# Side-chain substitutions in a minibinder against a transglutaminase-like protein

The starting design was a helical minibinder of 94 residues that could not be placed reliably on its target, a transglutaminase-like domain-containing protein from Bacillota. All structures and outcomes described here are computed predictions, and none has been checked by experiment.

Target sequence: MKKIKQLANQFREAIEVAKEEREFYKDNAFRNFPIGCCGDTCDLLAQFLLDNDIETYYVRGTYRDGSFEDKQSHAWLLADNHIIIDITGDQFRYTPHLLNYNKSVYVGAENDFYRLFEVDSIDVYEGIAALGDGCQDRLNGLYRKIMRYI

Starting binder sequence: SKYSRKQFLKELDFFKKEVKEVKKNPEKYSVEDLAFLRGNFLSLLKMYPSKELKEDIKSYKKEAKKLNLEDPKDVIKFLDLFEDFIKKGKEALQ

Predicted starting complex, target first:
Amino acid sequence: MKKIKQLANQFREAIEVAKEEREFYKDNAFRNFPIGCCGDTCDLLAQFLLDNDIETYYVRGTYRDGSFEDKQSHAWLLADNHIIIDITGDQFRYTPHLLNYNKSVYVGAENDFYRLFEVDSIDVYEGIAALGDGCQDRLNGLYRKIMRYI
Amino acid sequence: SKYSRKQFLKELDFFKKEVKEVKKNPEKYSVEDLAFLRGNFLSLLKMYPSKELKEDIKSYKKEAKKLNLEDPKDVIKFLDLFEDFIKKGKEALQ
């Protein structure tokens, strides 16, 4: 847990520095990081953790609490079958029905925020190279940019 | 989440400018830069599942995947495919 939290903080900080350095201005999602970036960020963070010998599962969830019109997806990582790793949860800081969740980096047990989501899938993460062809060029480019600030 | 038609057209204009700049100054762009541009465009196409452009998107994806961006002839083909799609997309959606 302590190593995972250190790496997650390091990676989140590197994304923020890369954003300040205008590395992402050509990427429609990451120039507005963390908003709308949860899935892609999970792929990138999971690759970083894998490069540090930490295996994770990619979790996809959907919030549907009482209204299908309030449907909201979110993604995070899971390590050791119980440790949540999420570096984009603060995208919801102005979203009252998602508890105005403001943790820029969360590493820990399931809390009330994650209990709001119905889990749609949990998949072992096997690297960017194992993803579909349409994802690799972009994710590799983003990963290279982020790694410049590690 | 999906883009609106207006958002998609705005992104096509952004990519049009990028392709024009690459064609003007090709020596400034590495294979990695071109791969990143290709990847970002494919990501954009996923954000707008248009019935009007369905066959054009499918054709672009198939042809773009065949191109070796280390080969200068294929880089030219890539940029031409890119411009052609943007032109067709803007004409169909405006």

Each design was made from the best one so far, called the incumbent, and compared with it. Substitutions always refer to the binder.

## The binder's first two helices

With E11T, predicted affinity fell. The substitution put a short, branched side chain in place of an acidic one in helix 1. Threonine generally suits helices less well than glutamate, but neither binder had a dependable placement, so contacts could not explain the result.

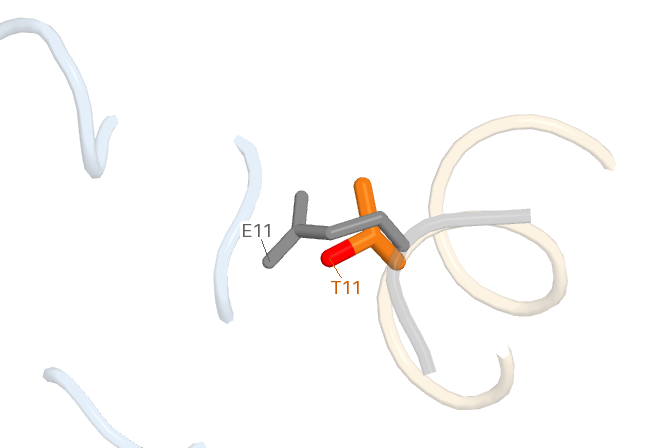
E11T with the old binder laid onto the new pose, old side chain gray and new one orange; target residues, blue in close-ups, are too distant to be drawn. Throughout, dashed lines are the polar contacts of just the one model drawn; the text goes by what most predictions agree on, which may be fewer bonds.

Pairing E11Q with A35K also lowered predicted affinity. This removed a negative charge from helix 1 and added a positive one to helix 2. The binding mode stayed unresolved, and the two effects could not be separated.

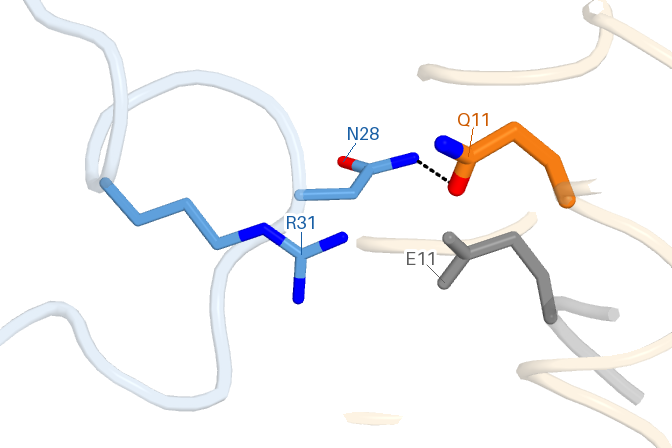
E11Q with target Asn28 and Arg31.

The modelled interface deteriorated with F14Q and F36M. Helix 1 exchanged an aromatic ring for a polar amide, and helix 2 exchanged one for a flexible thioether. Losing the rings may have cost packing surface, although no trustworthy contacts were available to show it.

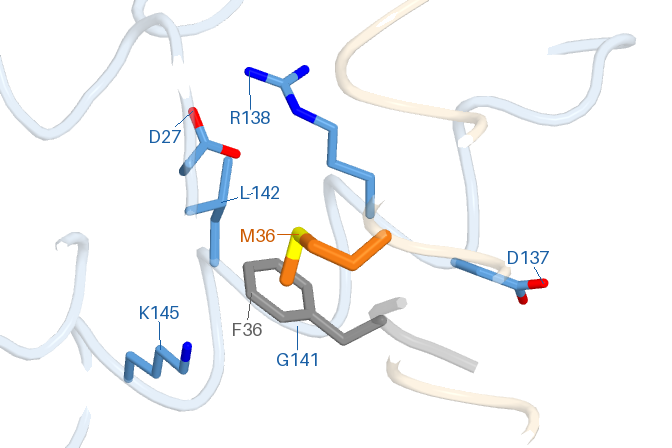
F36M with target Asp27, Asp137, Arg138, Gly141, Leu142 and Lys145.

E18F with R38E reduced predicted affinity as well. An acid in helix 1 became aromatic and a charge in helix 2 was reversed. Uncertain placement again hid the cause, and the starting design remained the incumbent.

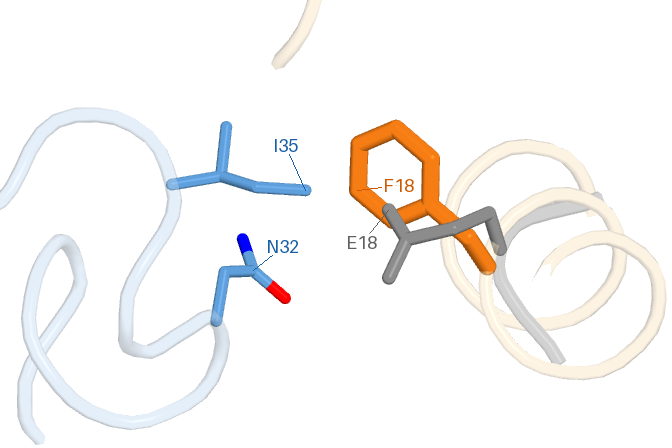
E18F with target Asn32 and Ile35, the old binder laid onto the new pose.

## The target loops around Asp133 and Lys26

When M47K and K61R were made together, predicted affinity rose, and both were carried forward. The binder now had a defined position. Its Arg61, in helix 3, formed a salt bridge with target Asp133, while its Lys47, in helix 2, only grazed target Asn28 and Ala29. Arginine's guanidinium group pairs well with a carboxylate, which may have helped, but neither substitution was tried alone.

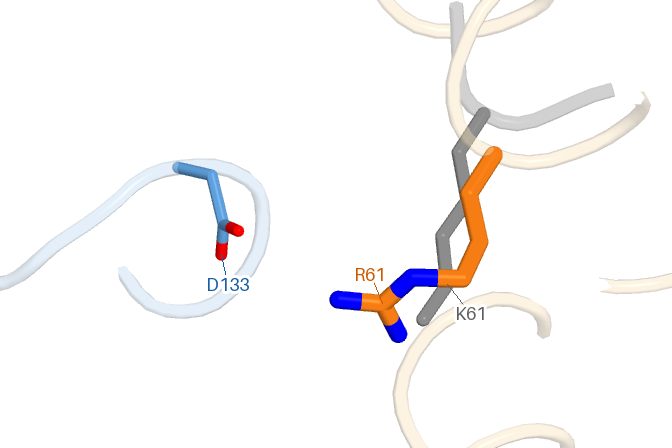
K61R with target Asp133.

F15W improved the modelled interface greatly and joined the incumbent. In helix 1, Phe15 had made no persistent contact with the target, whereas Trp15 lay against target Lys26. The larger indole probably reached the hydrocarbon part of that lysine more easily. Nearby, binder Glu11 gained packing against target Asn28, and binder Glu18 lost its packing against target Lys26.

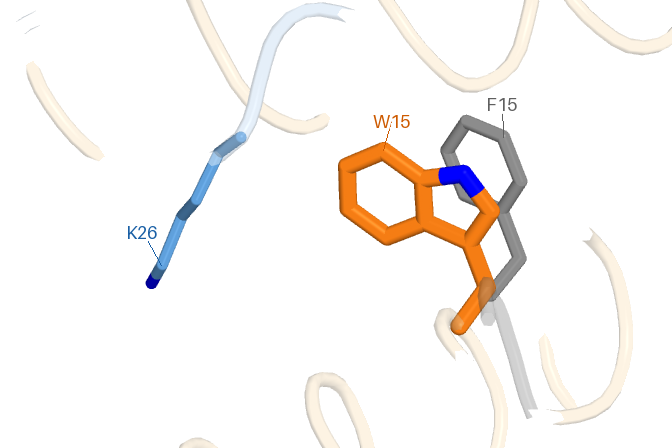
F15W with target Lys26.

## Helix 2 opposite target Arg138

F36W sent predicted affinity down sharply and was discarded. Binder Phe36 had nestled among target Asp27, Arg138, Gly141, Leu142 and Lys145, where the leucine and the long stems of the basic residues offered nonpolar surface. With tryptophan, the binder could no longer be placed reliably, suggesting that the site could not accommodate the larger ring system.

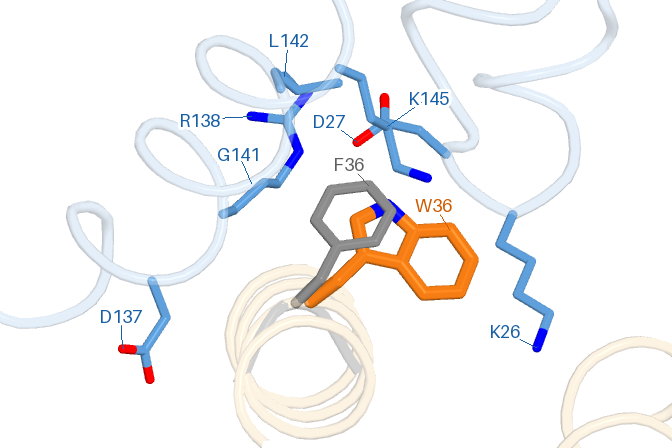
F36W laid onto the earlier design's pose, with target Lys26, Asp27, Arg138, Gly141, Leu142 and Lys145 among the residues drawn.

The combination of G39K and S43Y also caused a large fall in predicted affinity, leaving the incumbent unchanged. Binder Gly39 had lightly touched target Asp137 and Arg138, and binder Ser43 had brushed the same arginine. The new design had no clear binding mode. Bulkier side chains may have held helix 2 off the target, though either substitution could have been responsible.

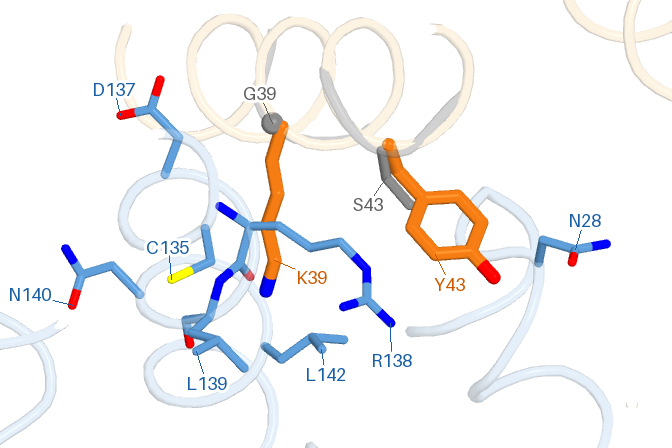
G39K and S43Y laid onto the earlier design's pose, with target residues including Asn28, Asp137, Arg138 and Leu142.

## Around target Asn28 and Asp137

Predicted affinity rose with E11N, which was kept. Binder Glu11 had packed against and hydrogen-bonded to target Asn28, and formed a salt bridge with target Arg31. Asn11 retained the packing and made hydrogen bonds to the backbone of Asn28 and to Arg31. In addition, binder Trp15 gained a hydrogen bond to target Asn28, and binder Glu18 and Phe36 gained packing against target Lys26.

The short amide may have let the binder settle more closely against this loop. Removing the charge had not sufficed in the threonine and glutamine designs, although those came from a different parent and the latter carried another substitution.

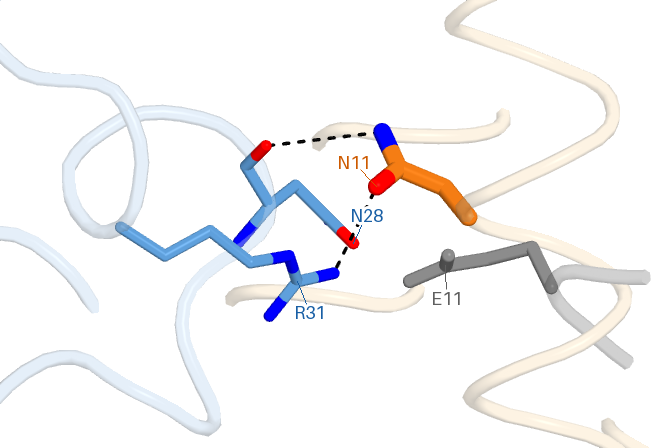
E11N with target Asn28 and Arg31.

G39Y made the modelled interface deteriorate severely and was dropped. Binder Gly39 had sat just within reach of target Asp137 and Arg138, but with Tyr39 no dependable arrangement emerged. This single substitution supported the inference that the position had little room for a large side chain.

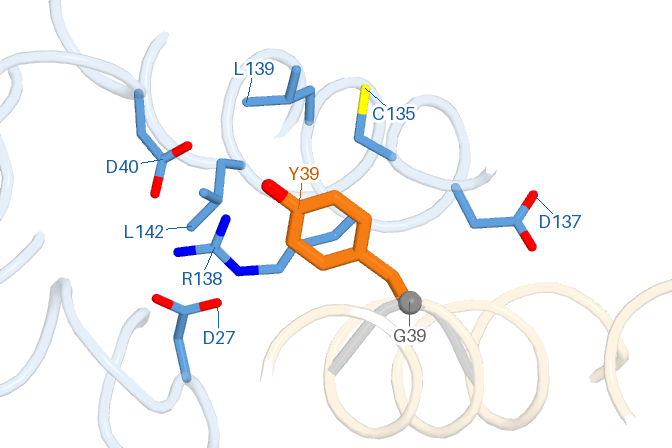
G39Y laid onto the earlier design's pose, with target residues including Asp27, Asp137, Arg138 and Leu142.

With W15Q, predicted affinity fell steeply, so tryptophan stayed. Binder Trp15 had rested against target Lys26 and hydrogen-bonded to target Asn28, whereas glutamine left the binder's position uncertain. Glutamine can also donate hydrogen bonds, so aromatic bulk probably mattered. Consistent with that, the earlier phenylalanine had at least allowed a defined complex.

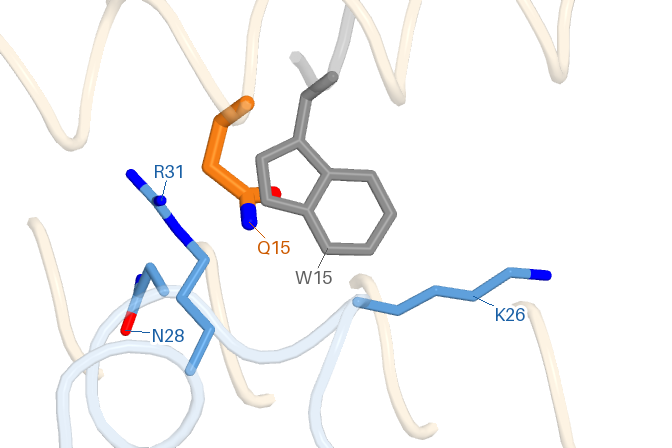
W15Q with target Lys26, Asn28 and Arg31.

Y3W together with A35K improved the modelled interface, giving a new incumbent. In the binder's N-terminal loop, Tyr3 had lacked a lasting target contact, while Trp3 packed against target Asn28. Binder Lys35 lay against target Asp137 as alanine had, adding a complementary charge without a modelled salt bridge.

The gain came despite lost packing of binder Asn11 and Asn40 against target Asn28, and of binder Glu18 against target Lys26. A35K had earlier appeared in a losing pair, and neither substitution could be credited alone.

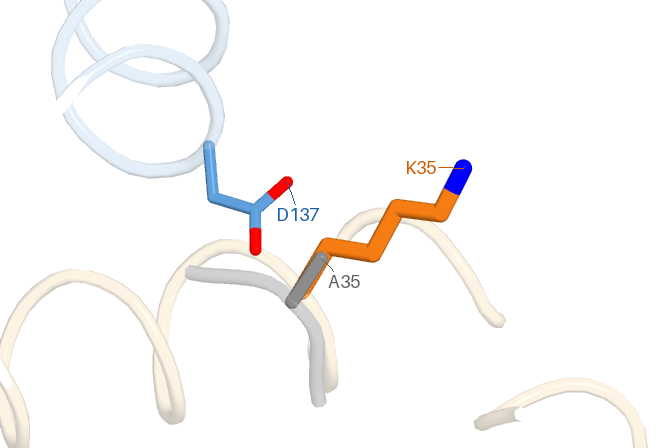
A35K with target Asp137.

## Helix 2 between target Asp27 and Asp137

Y29W with F36Y lowered predicted affinity markedly, and neither was retained. Binder loop position 29 only skimmed target Lys26 with either ring. Binder Tyr36 kept most of phenylalanine's packing and added a hydrogen bond to target Asp27, but lost the contact with target Lys26. Meanwhile, binder Asn40 lost both its hydrogen bond and its packing with Asp27. The new hydroxyl may have competed with Asn40 for that aspartate, although Y29W could also have contributed.

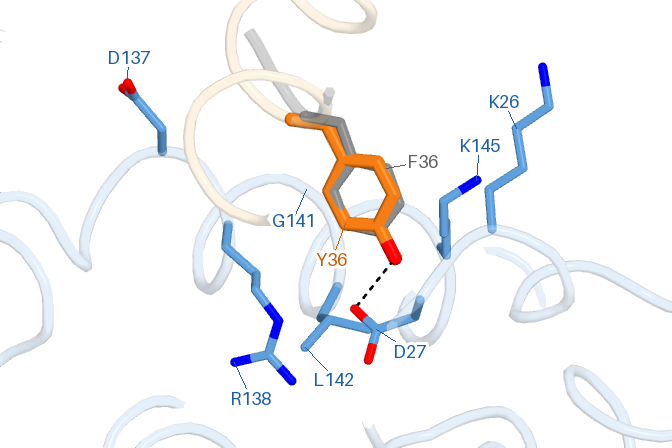
F36Y with target Lys26, Asp27, Asp137, Arg138, Gly141, Leu142 and Lys145.

The modelled interface deteriorated greatly with R38Y, and the incumbent stood. Binder Arg38 had formed a salt bridge with target Asp137, which Tyr38 scarcely reached. Binder Trp15 also lost packing against target Asn28. New packing of binder Ser1, Asn11 and Glu18 against target Gly36, Asn28 and Lys26, respectively, did not compensate. The charge pair probably mattered, a reading compatible with the earlier loss in the design containing R38E.

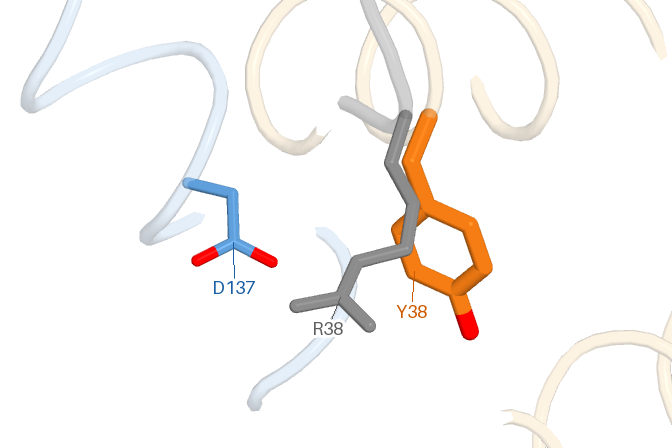
R38Y with target Asp137.

F36R produced a large drop in predicted affinity and was rejected. Binder Phe36 had spanned target Lys26 and Asp27 on one side and Arg138, Gly141, Leu142 and Lys145 on the other. With arginine, the complex had no reliable geometry. A flexible cation probably fitted poorly among these basic and nonpolar neighbours.

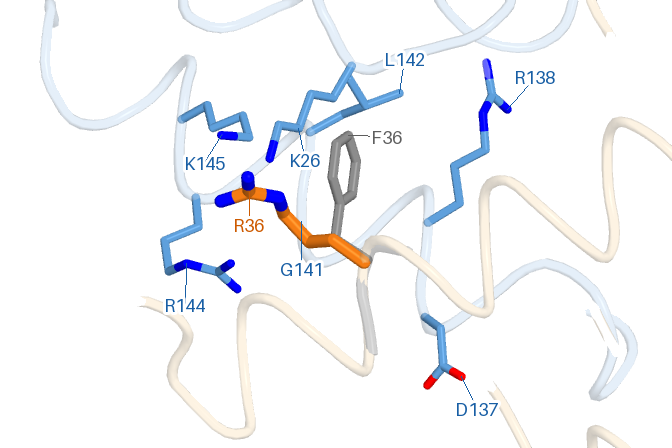
F36R laid onto the earlier design's pose, with target residues including Lys26, Arg138, Leu142, Arg144 and Lys145.

## The interface as a whole

The best design carried Y3W, E11N, F15W, A35K, M47K and K61R. Its predicted affinity was far above that of the start, and its interface was modelled with confidence.

Final binder sequence: SKWSRKQFLKNLDFWKKEVKEVKKNPEKYSVEDLKFLRGNFLSLLKKYPSKELKEDIKSYRKEAKKLNLEDPKDVIKFLDLFEDFIKKGKEALQ

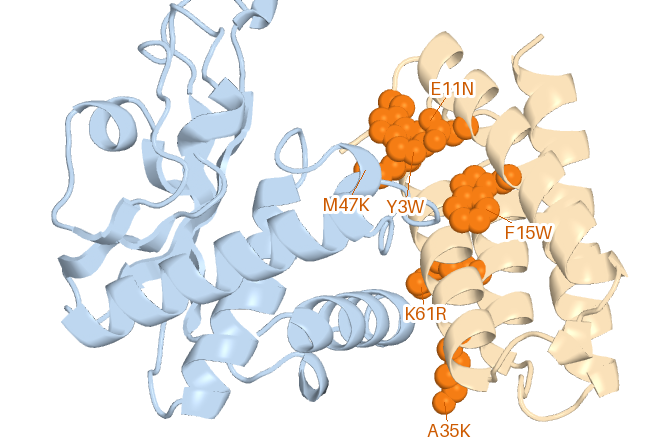
The whole final complex, with the target pale blue, the binder pale orange and the side chains that differ from the start as orange spheres.

On binder helix 1, the predictions favored tryptophan at position 15, against target Lys26 and Asn28, and a short amide at position 11, hydrogen-bonded to target Arg31. Around them, binder Trp3 and Phe14 packed against target Asn28 and Tyr25, respectively, and binder Glu18 formed a salt bridge with target Lys26. Helix 3 supplied a positive partner for target Asp133, although in the final model this was Lys65 rather than Arg61.

On helix 2, the predictions favored phenylalanine at position 36, between the target's loop and helix, arginine at 38, paired with target Asp137, and glycine at 39. Binder Asn40, never varied, hydrogen-bonded along target Lys26 to Asn28. The changes to avoid, by these predictions, were a larger or more polar side chain at 36, bulk at 39, loss of the positive charge at 38 and loss of the aromatic ring at 15.